Scientist: The target is a YlxR family protein from Acidimicrobiales, possibly just one domain of it: MPPTRPPKAATTSGDTAGPVRTCVGCRQRHDQADLVRITRSDEGSLLVGRTLPGRGAWLCRASASCLDLAVRRNGFARSLRAPVSATALAELRSALDAGQGS

The starting minibinder is: PPELSPEEFARRFNEIDADVDAGILDPDKNPAEVQRVMDRTLGGSSIYREIKRRAGVKPDDPIDVYDFNNVYDMYLEQQ

Computed backbone of the complex, before any changes:
């Protein structure tokens, strides 16, 4: 009778269900469309919103507070299963704050 | 011994997830306790082993509960 799992976390967008992922900052499940995907480059840098292969960490879009939580909780290293330097985190923060163009 | 059905597995994991969300289990302060609860509650399930395998985690190694959550969501999407 019960379903295998709840379909998704709450969203402010339309009715259409989409993939759900957990933000590494606030640790809540959101529609994937409300999150940005962050990957780790070969050099150890964190890259945003690319179609790069490999593991991705998910972060609420345009949320400085979720970024701060993710840093404090070591969420990127835990989710990417790879070491993440303080320099890489600082660079990611700067890129997200600047509204970096592609 | 009987295998957990997908529905029972989901129910058990949802209880763990709710306890984490409520602060009853704290993966930051006591990650070992969270892992112990996961192993006791879900251990022995083929679903649990498969998710750990997909996450790249050895069977005896701990897995971050939020990483588990993401890999489990991806697993369900493939079903």
């Amino acid at each position: 009778m019960p379903p295998t799992r709840p379909p998704k976390a709450a969203t402010t967008s339309g009715d259409t269900a989409g993939p759900v992922r957990t933000c590494v900052g606030c640790r809540q499940r959101h529609d994937q469309a409300d999150l940005v995907r962050i990957t780790r480059s070969d050099e150890g840098s964190l890259l945003v919103g690319r179609t790069l292969p490999g593991r991705g960490a998910w972060l609420c879009r345009a949320s400085a507070s979720c970024l701060d939580l993710a840093v404090r909780r070591n969420g990127f290293a835990r989710s990417l299963r790879a070491p993440v330097s303080a320099t890489a985190l600082a660079e990611l923060r700067s890129a997200l704050d600047a509204g970096q163009g592609s | 011994p009987p295998e957990l059905s997908p529905e029972e597995f989901a129910r058990r994991f949802n209880e763990i997830d709710a306890d984490v969300d409520a602060g009853i289990l704290d993966p930051d302060k006591n990650p070992a306790e969270v892992q112990r609860v996961m192993d006791r509650t879900l251990g022995g399930s083929s679903i649990y082993r498969e998710i750990k395998r997909r996450a790249g985690v050895k069977p005896d190694d701990p897995i971050d509960v939020y990483d588990f959550n993401n890999v489990y969501d991806m697993y369900l999407e493939q079903q």

All structures and binding effects here are computed, not measured.

What is changing the binder's tyrosine 66 to histidine and aspartate 67 to leucine likely to do to binding?

Colleague: Likely diminish it sharply. Tyr66 rests against the target's Arg27, and Asp67 forms a salt bridge with its Arg55. With a smaller ring and no charge for that bridge, the design has no reliable placement on the target. Either change could be responsible.

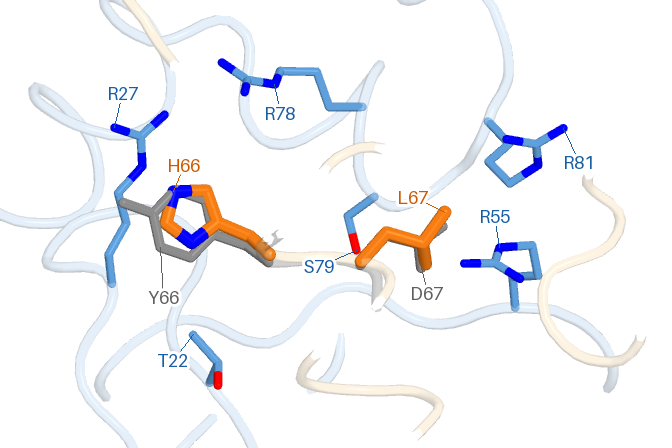
Tyrosine 66 to histidine and aspartate 67 to leucine, overlaid on the earlier pose near Arg27 and Arg55, with old side chains gray, new ones orange and target residues blue. The close-ups each come from a single predicted structure, whose polar contacts are dashed; some don't hold up in repeat predictions, and the text doesn't count them.

Scientist: How does binding shift, if at all, with tyrosine 72 to valine?

Colleague: The prediction shifts far downward. Tyr72 lies against the target's Arg5, and with valine no convincing complex emerges. An aromatic ring offers arginine a broad face that a short, branched side chain probably cannot replace.

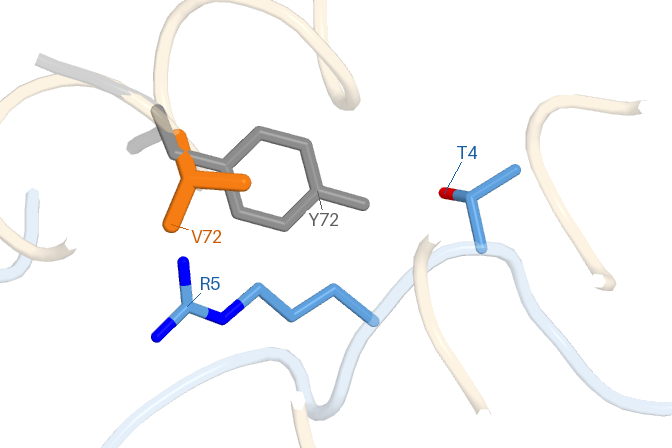
Tyrosine 72 to valine, overlaid on the earlier pose beside the target's Thr4 and Arg5.

Scientist: Rate glutamate 7 to glutamine with aspartate 64 to glutamate: helps, hurts, or neutral?

Colleague: Predicted to hurt. Glu7 has no lasting contact, while Asp64 pairs with the target's Arg78. The new design's position is uncertain. Glutamate keeps the charge, so its extra length may suit that pairing poorly, but I can't separate the two changes.

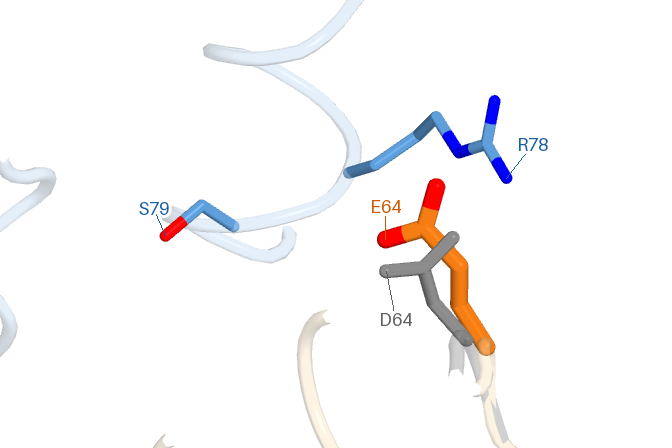
Aspartate 64 to glutamate, overlaid on the earlier pose near the target's Arg78 and Ser79.

Scientist: What would proline 6 to glutamine with proline 27 to tyrosine do?

Colleague: Likely weaken binding greatly. The binder's Pro6 has no regular partner and Pro27 only grazes the target's Arg27 and Arg78, yet the design loses any dependable pose. Those contacts explain little. Proline restricts the backbone, so either change might disturb the binder's shape.

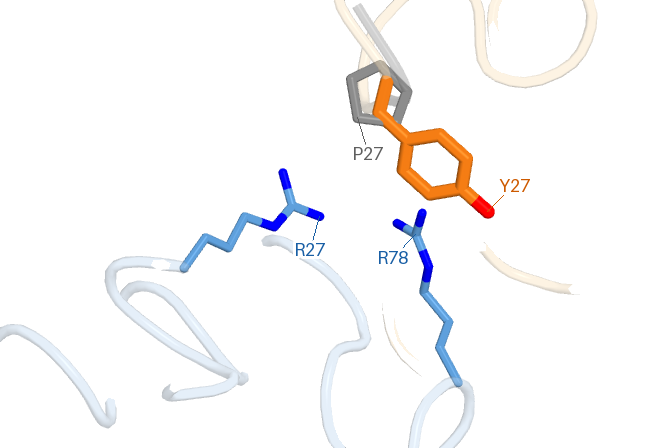
Proline 27 to tyrosine, overlaid on the earlier pose near the target's Arg27 and Arg78.

Scientist: Does binding shift with aspartate 61 to glutamate?

Colleague: It shifts upward in the prediction. Asp61, in a binder loop, has no consistent contact, whereas Glu61 makes a salt bridge with the target's Arg81. The extra carbon probably brings the same charge within reach. This becomes the best design so far.

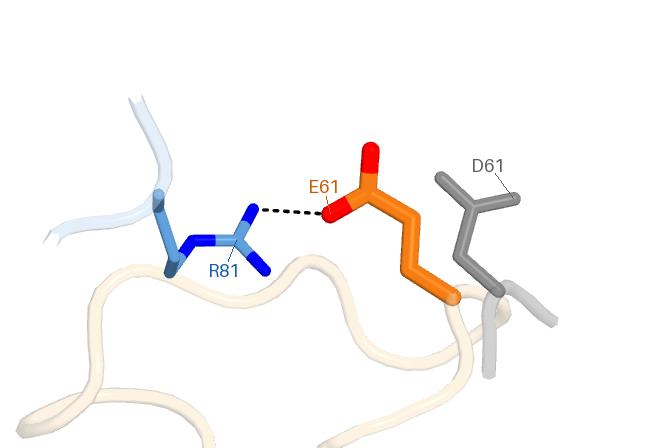
Aspartate 61 to glutamate, with the target's Arg81.

Scientist: How would you rate glutamine 79 to arginine?

Colleague: It's expected to hurt. Neither side chain at the binder's tip holds on to the target. Elsewhere, Asn14 loses a hydrogen bond to the target's Arg5, and Asp21 a salt bridge to its Lys8. Added positive charge may be unwelcome near so many arginines, though the link is indirect.

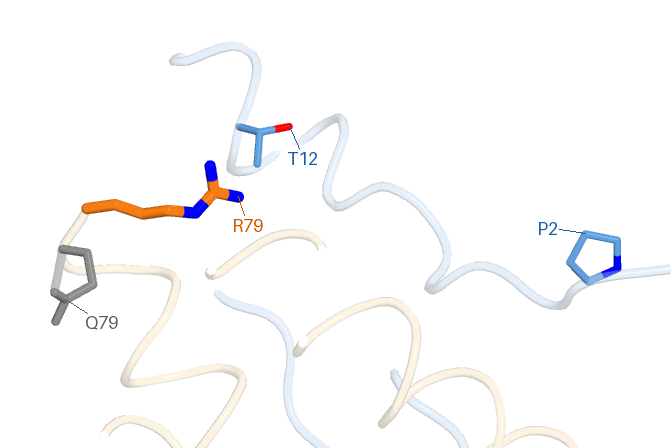
Glutamine 79 to arginine, with the target's Pro2 and Thr12.

Scientist: What is glutamate 77 to phenylalanine likely to do?

Colleague: Likely diminish binding severely. Glu77, on the binder's fourth helix, leans on the target's Pro19 and forms a salt bridge with its Arg21. Phenylalanine adds bulk and removes the charge, and no trustworthy pose remains.

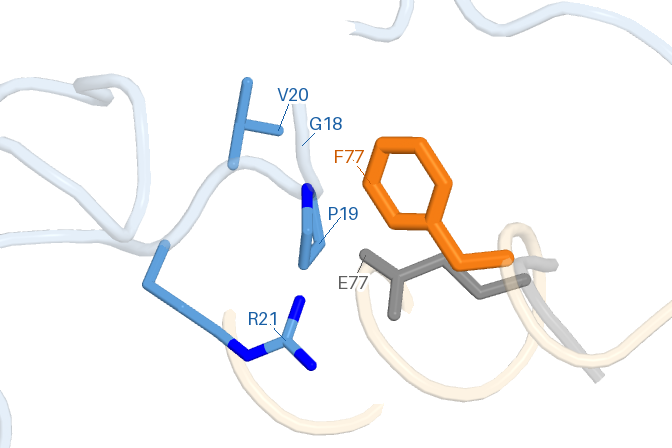
Glutamate 77 to phenylalanine, overlaid on the earlier pose near the target's Pro19, Val20 and Arg21.

Scientist: Which way does binding move with glutamate 77 to valine?

Colleague: Far downward, as modelled, again without a settled pose. Since a small hydrophobic residue fares badly too, bulk alone is an unlikely explanation. Neither replacement can pair with the target's Arg21.

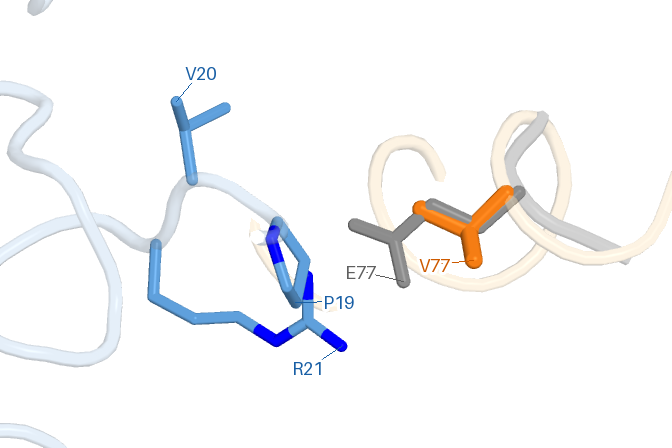
Glutamate 77 to valine, overlaid on the earlier pose near the target's Pro19, Val20 and Arg21.

Scientist: Rate valine 57 to alanine together with tyrosine 66 to phenylalanine.

Colleague: Predicted to help. Val57 sits against the target's Arg81, which Ala57 merely brushes. Tyr66 by now touches the target's Thr22 and Arg27, and Phe66 keeps only Arg27. The hydroxyl seems dispensable, but lighter contact doesn't explain the gain, and neither change can take the credit alone. Both join Glu61 in the best design so far.

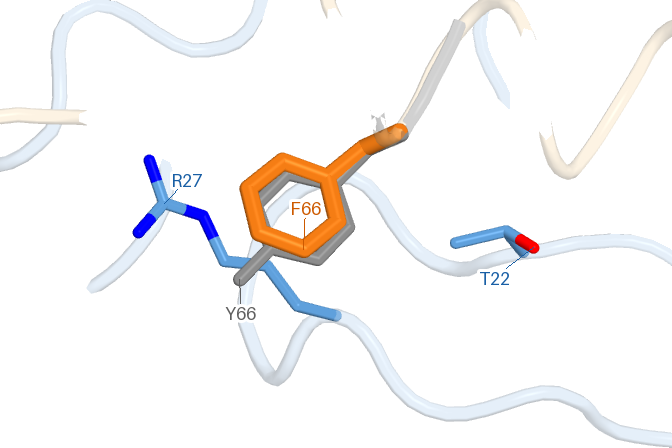
Tyrosine 66 to phenylalanine, with the target's Thr22 and Arg27.

Scientist: What should I expect from tyrosine 72 to glutamine?

Colleague: Likely much weaker binding. The ring that lies against the target's Arg5 is gone, and the design can't be placed with confidence. Glutamine is longer and more polar than valine, yet neither substitutes, which suggests the aromatic face matters.

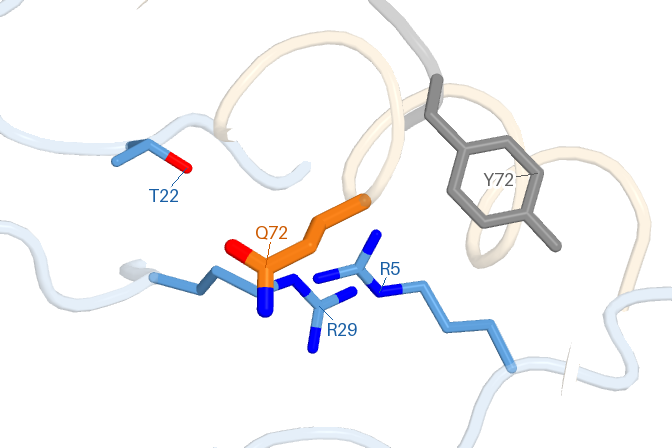
Tyrosine 72 to glutamine, overlaid on the earlier pose near the target's Arg5, Thr22 and Arg29.

Scientist: Is there a shift with aspartate 17 to leucine?

Colleague: An upward one is predicted. Asp17, on the first helix, gives up a salt bridge with the target's Arg5, and Leu17 only skims Arg5 and Pro6. Nearby contacts rearrange: the binder's Ala10 meets Pro3, Asn14 hydrogen-bonds to the backbone of Thr4, and Asn69 adds a backbone hydrogen bond to Arg5. Meanwhile Phe13 loosens against Arg5 and Asn14 leaves Pro6. The target's N-terminal stretch may simply settle better this way. Leu17 is carried into the best design so far.

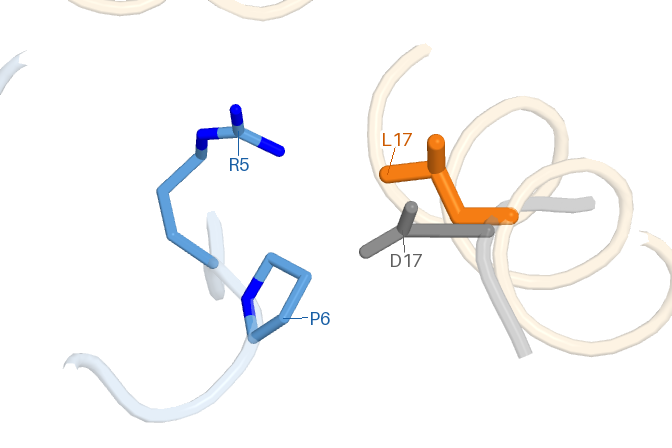
Aspartate 17 to leucine, with the target's Arg5 and Pro6.

Scientist: On that design, does glutamate 77 to valine help, hurt, or make no difference?

Colleague: It's predicted to hurt badly, leaving no credible pose. Here Glu77 hydrogen-bonds to the backbone of the target's Val20 as well as engaging Pro19 and Arg21. Valine's side chain can supply neither the hydrogen bond nor the salt bridge.

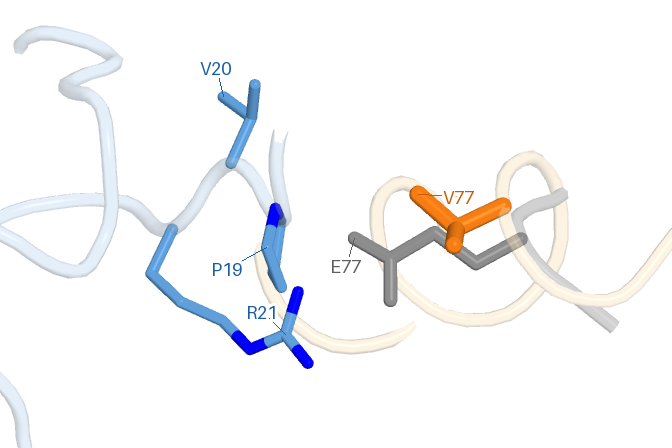
Glutamate 77 to valine, overlaid on the earlier pose beside the target's Pro19, Val20 and Arg21.

Scientist: What is alanine 57 to phenylalanine likely to do?

Colleague: Likely diminish binding greatly. Phe57 presses against the target's Arg81 where alanine hardly reaches, and Asn69 gains a hydrogen bond to its Arg29. But the binder's Ala10 loses Pro3, Asn14 loses Thr4, and Asp64 no longer nestles against Arg78. A large ring in this loop may nudge the whole binder out of position.

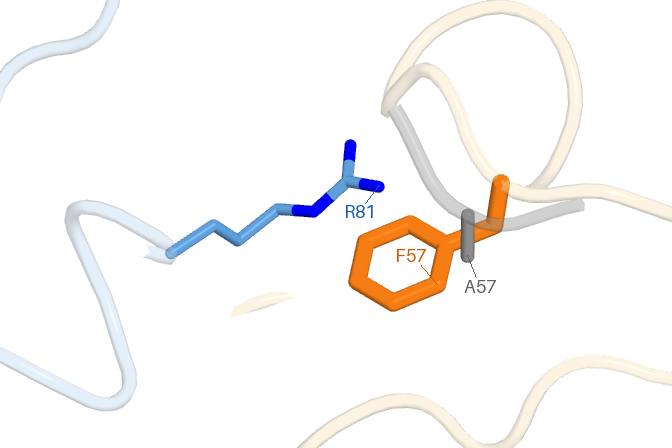
Alanine 57 to phenylalanine, with the target's Arg81.

Scientist: How does binding shift with aspartate 28 to asparagine?

Colleague: Steeply downward, by prediction. The binder's Asp28 forms salt bridges with the target's Arg27 and Arg78, while Asn28 manages only a hydrogen bond to Arg27. The side chains are almost the same shape, so charge is probably what this loop position supplies.

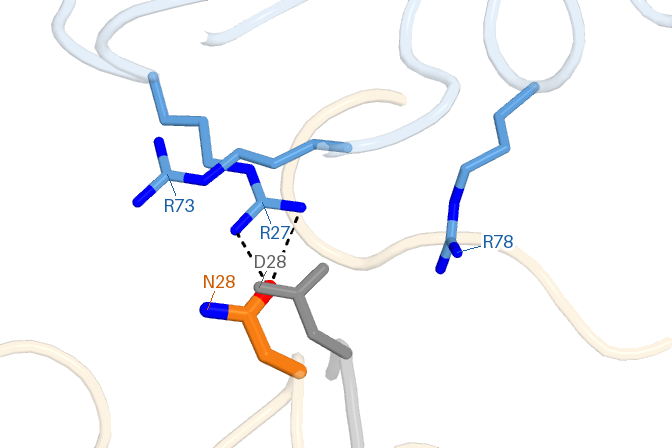
Aspartate 28 to asparagine, with the target's Arg27, Arg73 and Arg78.

Scientist: Rate tyrosine 72 to valine with methionine 74 to valine.

Colleague: Expected to hurt a lot. Val72 loses tyrosine's hold on the target's Arg5, and Val74 scarcely reaches Arg21, where methionine fits closely. The binder's Asn69 trades its hydrogen bonds to Arg5 for one to Arg29, and Ala10 leaves Pro3. Val72 alone was damaging earlier, so this says little about Val74.

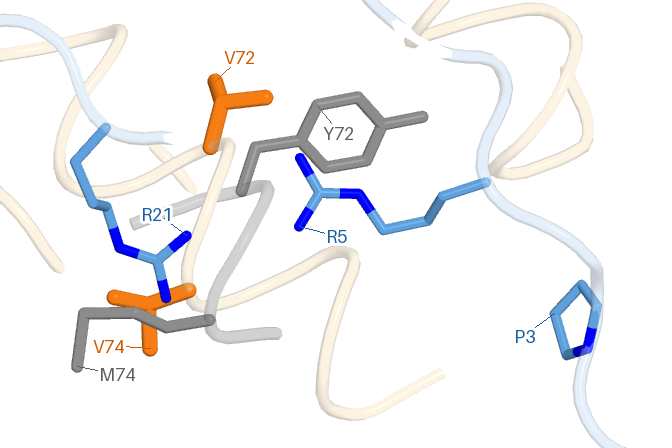
Tyrosine 72 to valine and methionine 74 to valine, with the target's Pro3, Arg5 and Arg21.

Scientist: What is alanine 10 to leucine likely to do to binding?

Colleague: Likely next to nothing. Ala10 touches the target's Pro3, and Leu10 extends to Thr4 and Arg5 too. The binder's Glu7 and Arg11 also meet Pro3, while Leu76 loses it. The extra contact brings no clear predicted gain, so alanine stays.

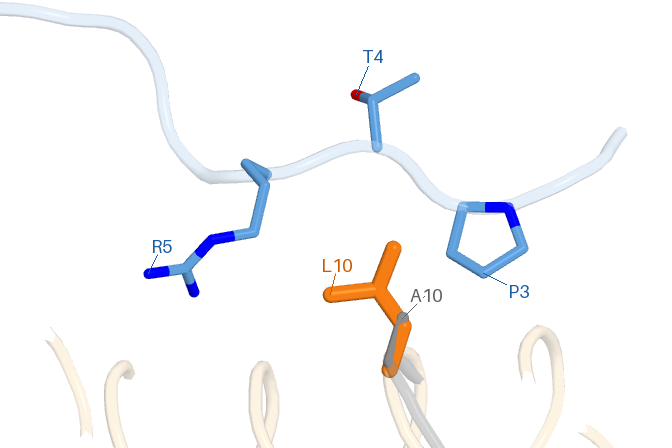
Alanine 10 to leucine, with the target's Pro3, Thr4 and Arg5.

Scientist: Does binding move with phenylalanine 13 to glutamate and leucine 17 to methionine?

Colleague: The prediction drops a long way, with no well-defined complex. Both original residues only brush the target, Phe13 at Arg5 and Leu17 at Arg5 and Pro6, so contacts hardly explain it. Replacing a ring with a charge might upset the binder's own packing, but neither change is isolated.

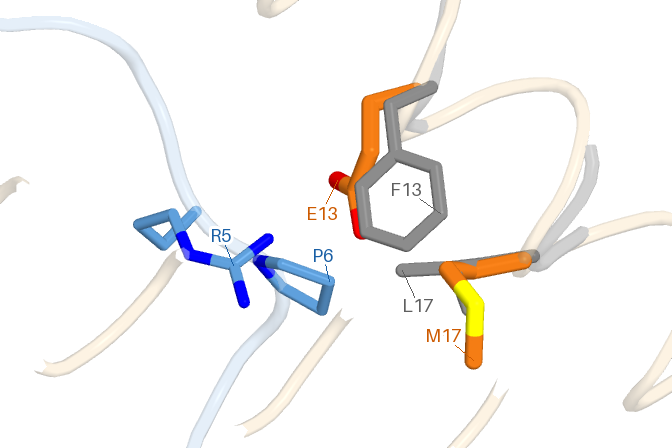
Phenylalanine 13 to glutamate and leucine 17 to methionine, overlaid on the earlier pose near the target's Arg5 and Pro6.

Scientist: Helps, hurts, or neutral: phenylalanine 66 to tyrosine with asparagine 69 to glutamate?

Colleague: Predicted to hurt greatly, and the pose becomes uncertain. Phe66 rests on the target's Arg27, and Asn69 hydrogen-bonds to its Arg5 and Thr22. Earlier designs accommodate Tyr66, so I suspect Glu69, without proof. It is longer than asparagine, and its charged side chain cannot donate a hydrogen bond.

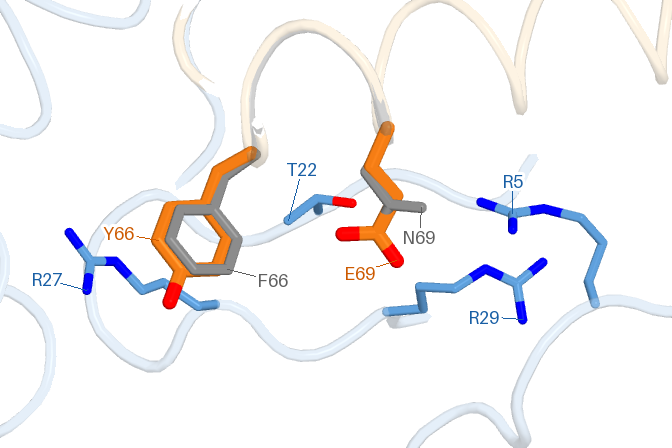
Phenylalanine 66 to tyrosine and asparagine 69 to glutamate, overlaid on the earlier pose near the target's Arg5, Thr22, Arg27 and Arg29.

Scientist: What would methionine 74 to threonine do?

Colleague: Likely reduce binding substantially. Thr74 hydrogen-bonds to the target's Arg21 instead of lying against it as methionine does. The binder's Asn69 loses its backbone bond to Arg5, and Asp73 its contact with Val20. A long, flexible side chain seems to suit Arg21 better than a short, branched one.

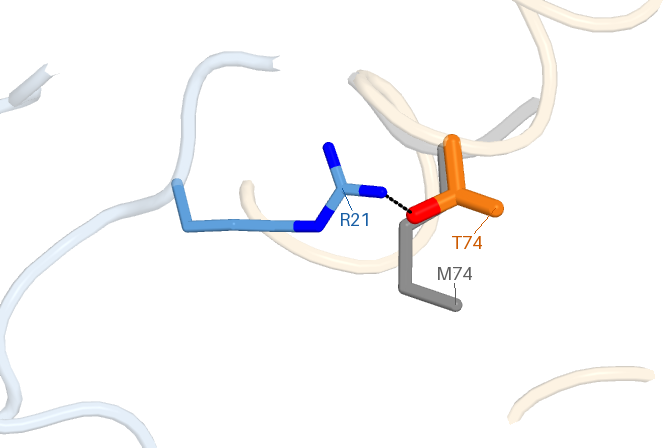
Methionine 74 to threonine, with the target's Arg21.

Scientist: Which design comes out best overall?

Colleague: The one combining aspartate 17 to leucine, valine 57 to alanine, aspartate 61 to glutamate and tyrosine 66 to phenylalanine. It is predicted to bind far better than the starting design, with a confidently modelled interface.

Its sequence is: PPELSPEEFARRFNEILADVDAGILDPDKNPAEVQRVMDRTLGGSSIYREIKRRAGAKPDEPIDVFDFNNVYDMYLEQQ

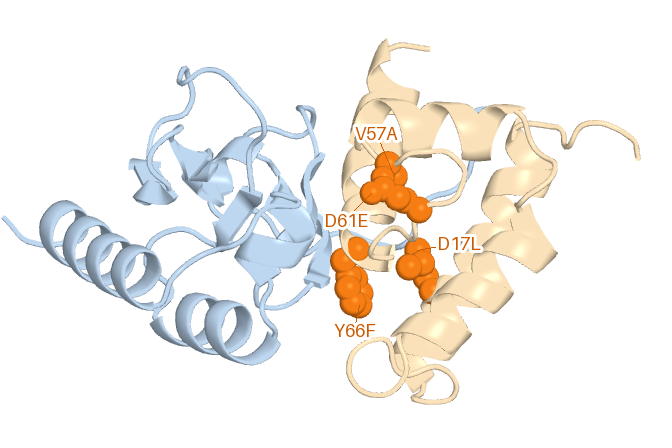
The whole final complex, with the target pale blue, the binder pale orange and side chains that differ from the start as orange spheres.

Scientist: So what does this target want from a binder?

Colleague: The predictions favor well-placed acids facing its arginines. From the binder's loops, Asp28 pairs with Arg27 and Arg78, Glu61 with Arg81, and Asp64 with Arg78. From the fourth helix, Asp67 pairs with Arg55, Asp73 with Arg5 and Arg29, and Glu77 with Arg21. Single changes support positions 28, 61 and 77 most directly.

They also favor broad or long side chains lying along those arginines: the binder's Tyr72 on Arg5, Phe66 on Arg27 and Met74 on Arg21. Its Asn69 and Asn70 add hydrogen bonds at the target's Thr22. At binder position 17, leucine is preferred to aspartate even at the cost of a salt bridge.

On these predictions, avoid removing the charge at binder positions 28 or 77, losing the ring at 72, shortening 74, putting a large ring at 57 or adding arginine at 79. Be cautious with Phe13, Asn69 and the prolines at 6 and 27, though those are only changed alongside other residues.